Fitting a minibinder to a phage tail fiber protein

The surface this binder covers, on a phage tail fiber protein from Nocardiopsaceae, is largely hydrophobic. It runs from a helix near the N-terminus, across strands rich in leucine and valine, to a stretch near the C-terminus whose backbone is available for hydrogen bonding.

The target sequence is: MALAADFRNRLLDGGGVGEAVTASLHTSTAEPTAGSDEVTGGSYARQAITWAAASSGSVSVAQEIAFNVPAGTTVRWVGLWDASSTWLGALKTSTDEVFESAGVARVDPATINLTNQP

The starting design, a 74-residue minibinder, is: SSYYLDTYLLLYKRVDGDNETAGARDFTLPADTSLSEVQREVQRIVDELEAEFGAQIVIVGVMKMTVRQEKENQ

Computed backbone of the complex, before any changes:
């Protein structure tokens, strides 16, 4: 996956997963750039990501996200945006999610908090 | 039983002398993978990246982001 330049800069400046505070869905077969090919129509809207506080060696979950997806849509990517609506990059879905009828896409975000290795 | 996959994103810094660059590696694991197994897979990926780049890899964070279509009678 290619990170947007702004996300790379944030990671170098001490940022991390928490820079991603908004999620979106995208339909292109190729990796979207600058937020390209976002789902449109119906009741679709970008959704907030609210990260839980974390402790070392555990999973820290965000609240489950629900997107309304219009009929005739194939979801292939989750896009990530910062608090200023700056594109950070996209994560490919494990399978294409085909919505022949309008429906709901569930997104279950989590962070994995690693301990230092002995 | 059915396999469901979770998609993960490893966010890292590549440290090469005085230069740092940020990168990411996505990967998938079965949905029933334990935390300790996820940690081992992340370490394996870091070792692979260090060998590939000849540089230190510093983990910034790991996220999981699972997407599924909601089915009736969930």
């Amino acid at each position: 996956m290619a990170l947007a330049a702004d996300f790379r800069n944030r990671l170098l400046d001490g940022g991390g997963v928490g820079e991603a505070v908004t999620a979106s869905l995208h339909t292109s077969t190729a990796e979207p750039t600058a937020g390209s090919d976002e789902v449109t129509g119906g009741s679709y809207a970008r959704q907030a990501i609210t990260w839980a506080a974390a402790s070392s060696g555990s999973v820290s979950v965000a609240q489950e996200i629900a997107f309304n997806v219009p009929a005739g849509t194939t979801v292939r990517w989750v896009g990530l945006w910062d608090a200023s609506s700056t594109w950070l990059g996209a994560l490919k879905t494990s399978t294409d999610e085909v919505f022949e009828s309008a429906g709901v896409a569930r997104v279950d975000p989590a962070t994995i908090n690693l301990t230092n290795q002995p | 039983s059915s396999y469901y996959l979770d998609t993960y994103l490893l966010l890292y810094k590549r440290v090469d002398g005085d230069n740092e660059t940020a990168g990411a590696r996505d990967f998938t694991l079965p949905a029933d993978t334990s935390l300790s197994e996820v940690q081992r897979e992340v370490q394996r990926i870091v070792d692979e990246l260090e060998a590939e780049f000849g540089a230190q890899i510093v983990i910034v964070g790991v996220m999981k982001m699972t997407v599924r279509q909601e089915k009736e009678n969930q």

The binder's first two strands lie against the target's N-terminal region, and its helix covers target S58 and L114. Binder V62, K64, T66, R68 and E70 pair backbone to backbone with the target between V104 and I112. All structures and binding effects described here, however plausible, are computed predictions rather than measurements. Each step edits the parent sequence, meaning the best design so far, and is judged against it.

The first step is A22→R, in the binder's second strand, and it is predicted to destabilize the complex severely. The alanine's methyl group nestles against R8, L11 and L12 of the target helix. The arginine variant has no reliable modelled placement, so its contacts are unknown. Probably a long, charged side chain cannot fit there, especially beside another arginine.

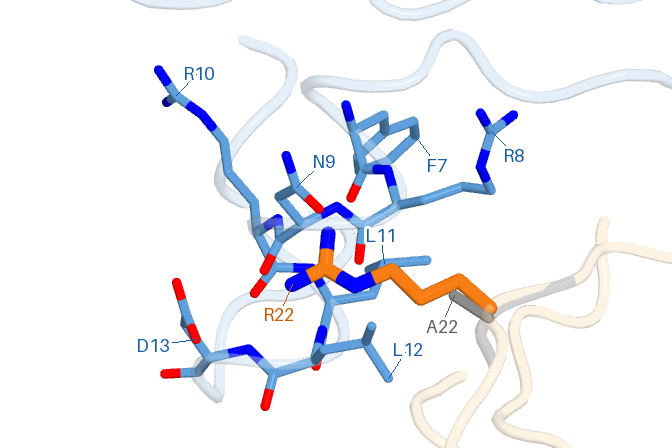
A22→R overlaid on the parent's pose near target R8, L11 and L12, with the old side chain in gray, the new one in orange and target residues in blue. Each close-up shows one of several predicted models, with close polar atoms joined by dashes; some don't hold up in repeat predictions, and the text doesn't count them.

With Q39→R, in the binder's helix, predicted affinity rises. Glutamine rests against target L114, and arginine keeps that contact while adding a hydrogen bond to the backbone of target N113. Elsewhere, binder M63 picks up target W51 and binder T7 loses its packing against target L91. Several things move at once, so the new bond need not be the cause. R39 joins the parent sequence.

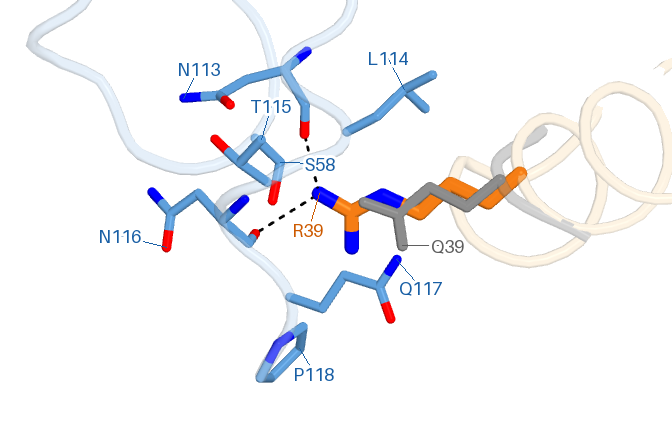
Q39→R beside target N113 and L114.

K13→R, in the first strand, leaves predicted affinity essentially unchanged. Either long, positive side chain lies against target L12. Binder T7 regains target L91, while binder R39 loses its hydrogen bond to target N113. The parent keeps its lysine.

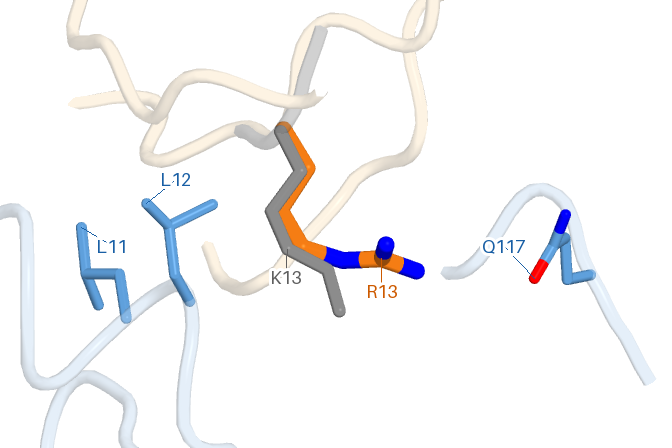
K13→R with target L11, L12 and Q117.

Next, D26→Q, in the second strand, is predicted to improve binding greatly. Aspartate forms a hydrogen bond to the backbone of target M1. Glutamine instead bonds to the backbone of target K92 and lies against both L91 and K92, while binder V67 gains contact with target V78. Longer, neutral and able to donate hydrogen bonds, glutamine plausibly suits this partly hydrophobic patch better than a short carboxylate does. Q26 is carried forward.

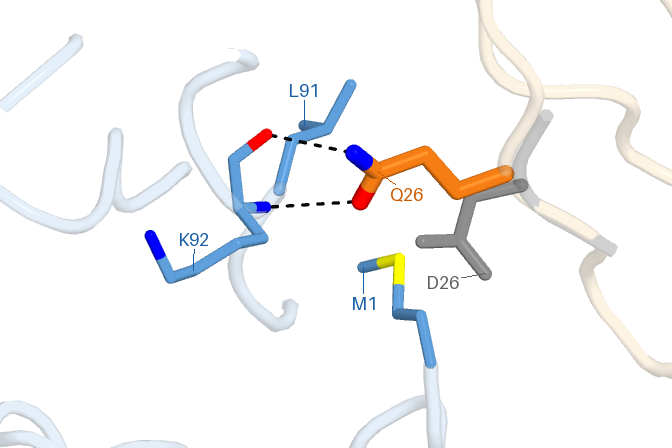
D26→Q among target M1, L91 and K92.

Pairing M63→S, in the third strand, with N73→L, in the binder's tail, makes little difference to predicted binding. Methionine touches target V17, W51 and L80, whereas serine reaches only W51. Binder M65 now meets target L80, which may offset some of the loss. Neither residue at binder position 73 makes a lasting contact, and neither edit is kept.

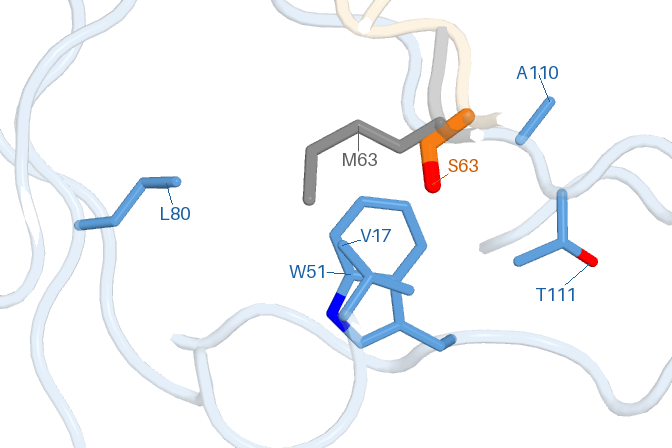
M63→S with target V17, W51 and L80.

After L9→F, in the first strand, predicted affinity falls sharply. Leucine sits against target M1 and L91, and phenylalanine touches both, plus target L3. However, binder Q26 loses its contact with target L91, and binder V67 loses target V78. The rigid ring may disturb the surrounding fit by more than its extra contact is worth. L9 stays.

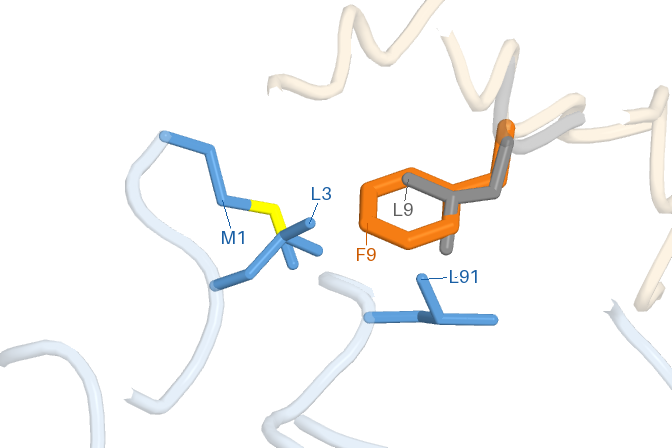
L9→F with target M1, L3 and L91.

Together, T7→S in the first strand and V67→F in the fourth are predicted to impair binding. Threonine only grazes the target, while serine forms a hydrogen bond to the backbone of target K92. Valine contacts target V78, T93 and V107; phenylalanine gives up V78 and spreads onto target V75, E97, F99 and A105. Nearby, binder Q69 loses a backbone hydrogen bond to target E97. Crowding by the ring is one possible cause, but this step cannot separate the edits. Both are dropped.

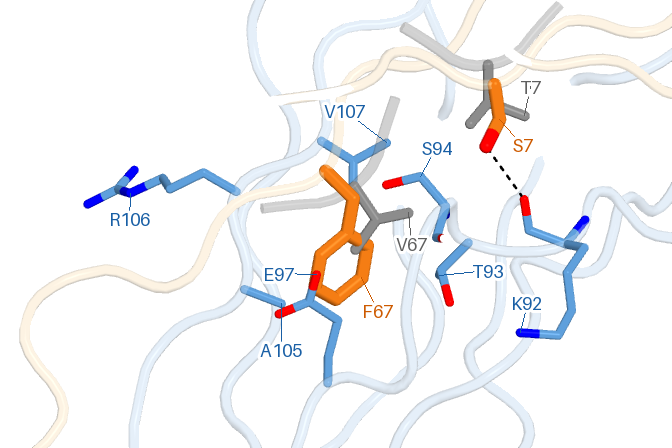
V67→F and T7→S with target K92, T93, E97, A105 and V107.

Q69→P, in the fourth strand, has no appreciable effect on predicted affinity. Glutamine forms hydrogen bonds with target E97 and V98 and leans on F99, while proline simply rests against E97. Binder R68 gains a salt bridge to target E64 and a contact with the like-charged target R106, which on balance may compensate. The parent retains Q69.

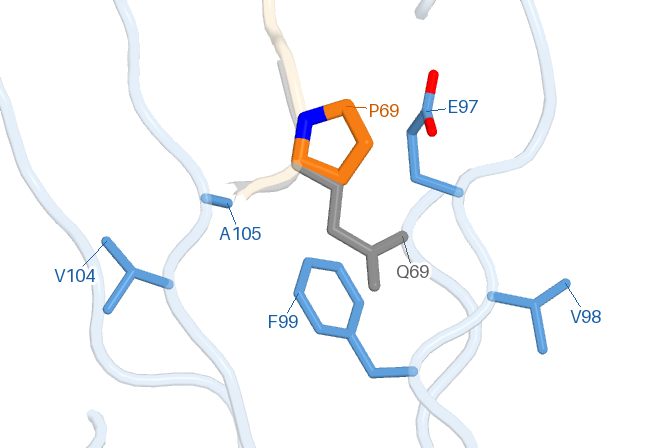
Q69→P beside target E97, V98 and F99.

The next step combines A22→Y with E70→R, in the loop after the fourth strand, and predicted affinity decreases steeply. Tyrosine keeps alanine's contacts with target L11 and L12 but loses R8, and binder L9 and K13 let go of target M1 and L12, respectively. At binder position 70, the backbone bond to target V104 survives, but a salt bridge with target R106 becomes a meeting of positive charges. Bulk against the helix, repulsion or both could be responsible. The parent is unchanged.

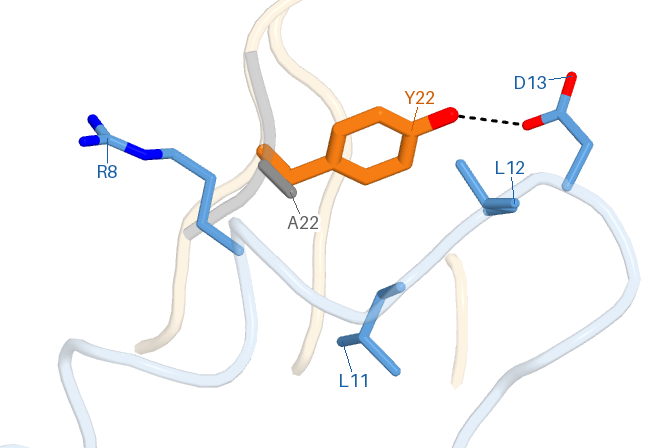
A22→Y against target R8, L11, L12 and D13.

M65→A, in the loop between the third and fourth strands, and Q74→R, at the binder's C-terminus, are jointly predicted to destabilize the complex substantially. Methionine reaches into a hydrophobic cluster of target W51, V78, V107 and P109, whereas alanine only skims the surface. Binder Q26 also loses its contact with target L91 and its hydrogen bond to target K92. Binder position 74 has no persistent contact either way, so the emptied cluster is the likelier explanation, though it is not tested alone. Neither edit is kept.

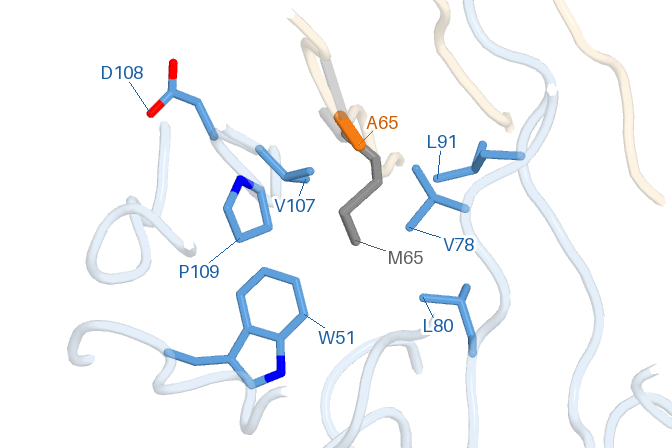
M65→A with target W51, V78, V107 and P109.

With E20→V, in the second strand, predicted affinity holds about level. Glutamate only brushes target L12, and valine settles against it. A small hydrophobic contact at this margin of the interface seems to be worth little, and E20 remains.

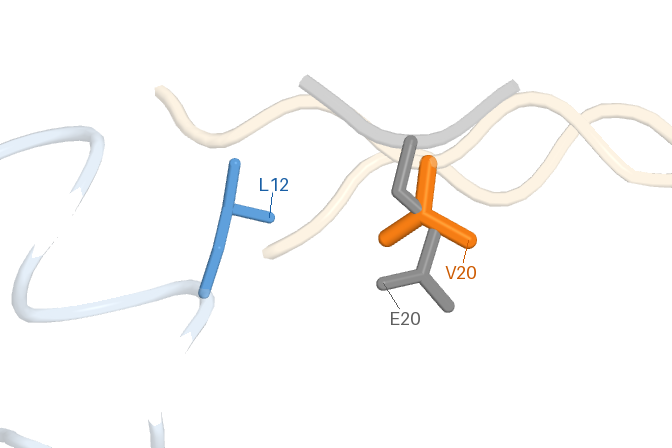
E20→V next to target L12.

Back in the binder's helix, R39→W is predicted to impair binding severely. Tryptophan gives up the hydrogen bond to target N113 and spreads over target I112, L114, Q117 and P118. Meanwhile, binder Y8 loses target I112 and binder V62 loses target L114. The large ring appears to make its contacts at the expense of existing ones, and the parent keeps arginine.

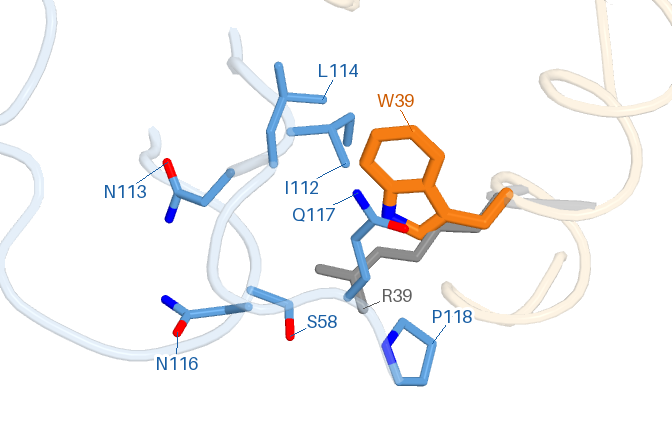
R39→W with target I112, N113, L114, Q117 and P118.

A24→M, in the second strand, brings a large fall in predicted affinity. Alanine sits against target L3. Methionine touches both L3 and M1 of the target, but binder L9 loses its own contact with M1. As at binder position 22, a small side chain may be what lets this strand lie close. The edit is discarded.

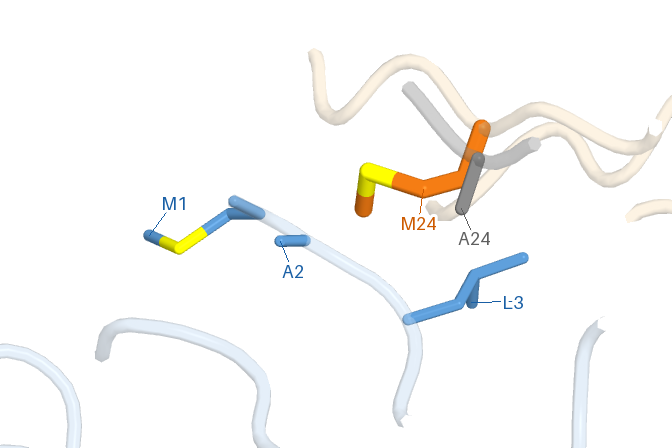
A24→M beside target M1, A2 and L3.

R39→E reverses a charge in the binder's helix, and the predicted stability of the complex stays about the same. Glutamate keeps the contact with target L114 without the hydrogen bond to target N113. Neither that bond nor the positive charge therefore looks essential in this parent. R39 stays.

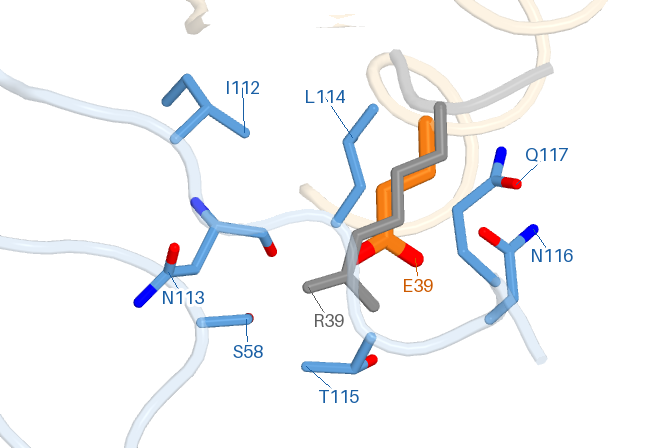
R39→E near target S58, N113 and L114.

R39→H also leaves predicted affinity about where it was. Histidine lacks the bond to target N113 and rests on target L114 and P118. Quite different polar residues thus serve equally here, and since the original glutamine also touches L114, the contacts do not explain arginine's earlier advantage. The parent is unchanged.

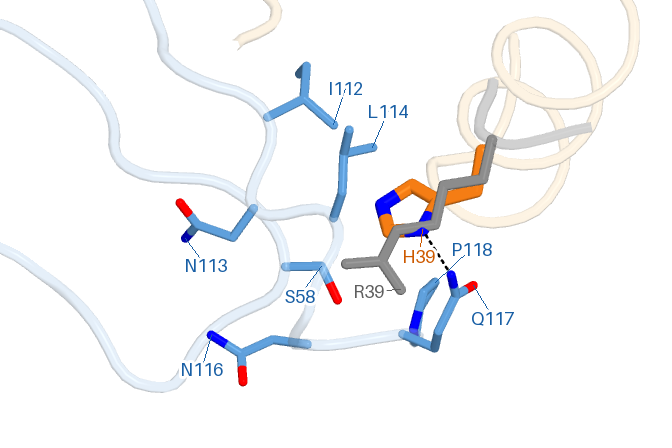
R39→H near target N113, L114 and P118.

V67→F, now on its own, is predicted to destabilize the complex. Again the ring trades target V78 for V75, E97, F99 and A105. Binder Q69 swaps its backbone hydrogen bond to target E97 for a different bond to that residue, binder M65 loses target W51, and binder E70 loses its packing against target V104. Phenylalanine is therefore unfavorable even without T7→S, perhaps because it pushes its neighbors out of place. Valine stays.

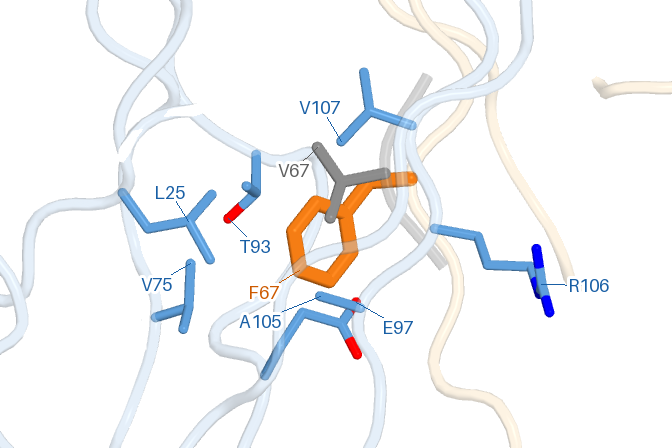
V67→F among target V75, T93, E97, A105 and V107.

With E70→K, predicted binding hardly changes. Lysine loses the salt bridge and packing with target R106 but keeps both the backbone bond and the contact with target V104. The salt bridge looks dispensable. This also casts suspicion on the tyrosine in the earlier pairing of A22→Y with E70→R, although lysine avoids the close approach to target R106 that arginine makes. The parent keeps E70.

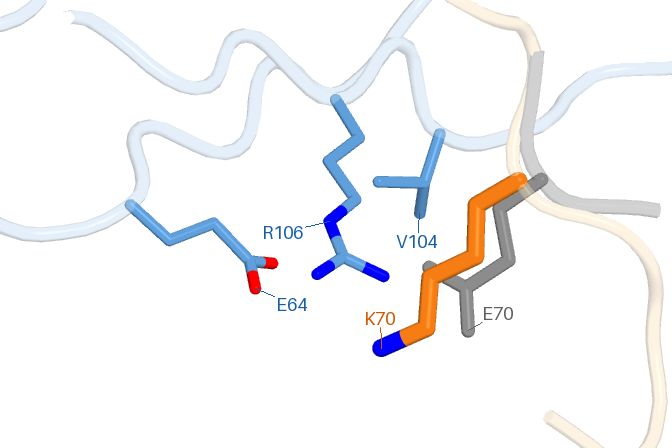
E70→K with target E64, V104 and R106.

Q69→I, in the fourth strand, makes predicted affinity decrease drastically. Glutamine engages target E97, V98 and F99, but the isoleucine variant cannot be positioned on the target with any certainty. Lost hydrogen bonds are not a sufficient explanation, since proline gives them up at no evident cost. The cause remains unclear, and Q69 stays.

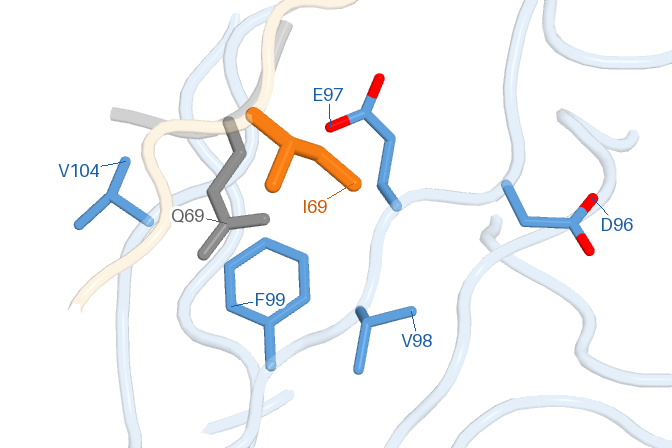
Q69→I overlaid on the parent's pose beside target E97, V98 and F99.

G23→D, in the second strand, together with V67→L, in the fourth, is predicted to stabilize the complex. Aspartate, like glycine before it, makes only glancing contact near target L3. Leucine keeps valine's contacts with target V78, T93 and V107 and adds target L25, V75, E97 and A105, while binder Q69 changes how it bonds to target E97. Leucine plausibly fills this pocket more fully than valine without the bulk of phenylalanine, but a contribution from the aspartate cannot be excluded. Both edits enter the parent sequence.

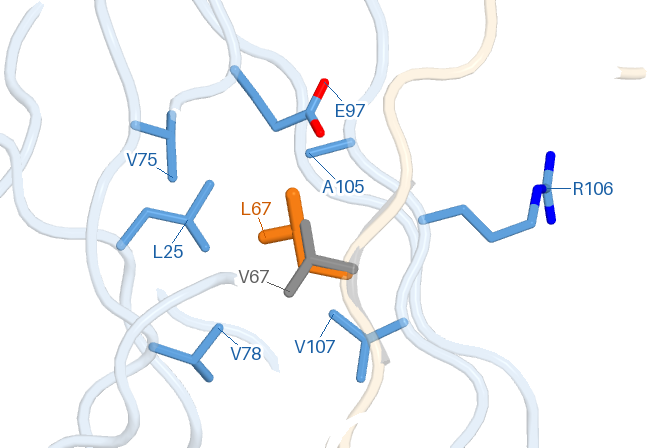
V67→L among target L25, V75, V78, E97, A105 and V107.

The best design overall carries G23→D, D26→Q, Q39→R and V67→L. Its modelled interface is a confident one, and its predicted binding is far better than that of the starting design.

Its sequence is: SSYYLDTYLLLYKRVDGDNETADARQFTLPADTSLSEVRREVQRIVDELEAEFGAQIVIVGVMKMTLRQEKENQ

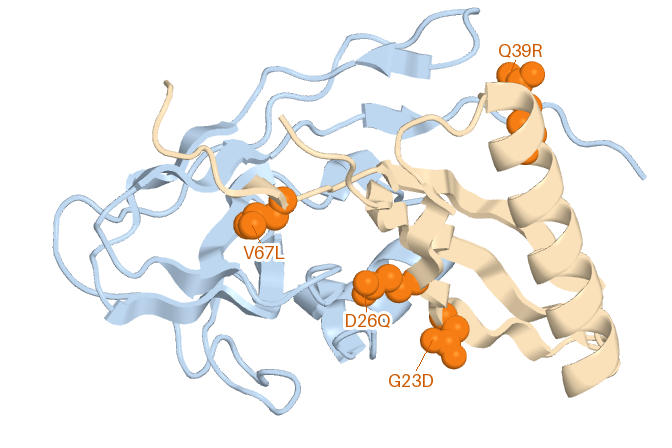
The whole final complex, with the target in pale blue, the binder in pale orange and the side chains that differ from the start as orange spheres.

For this target, the predictions favor a binder that pairs with the backbone between target V104 and I112, here through binder positions 62, 64, 68 and 70, and covers the adjoining hydrophobic surface with side chains of closely matched size. On the binder, that means leucine at 9 against target M1 and L91, and alanine at 22 and 24 against the target's N-terminal region. On the evidence of paired edits, it probably also means methionine at 65 beside target W51 and V107, and leucine at 67 in the pocket around target V75 and V78.

Among the binder's polar positions, the predictions most clearly favor glutamine at 26, which reaches the backbone of target K92. Position 39 accepts arginine, glutamate or histidine over target L114, position 69 glutamine or proline, and position 70 glutamate or lysine. The predictions disfavor isoleucine at 69 and, above all, excess bulk: phenylalanine at 9 or 67, arginine and probably tyrosine at 22, methionine at 24, and tryptophan at 39. Several of these touch more of the target while their neighbors touch less, so a larger side chain is best judged by what happens to the whole interface.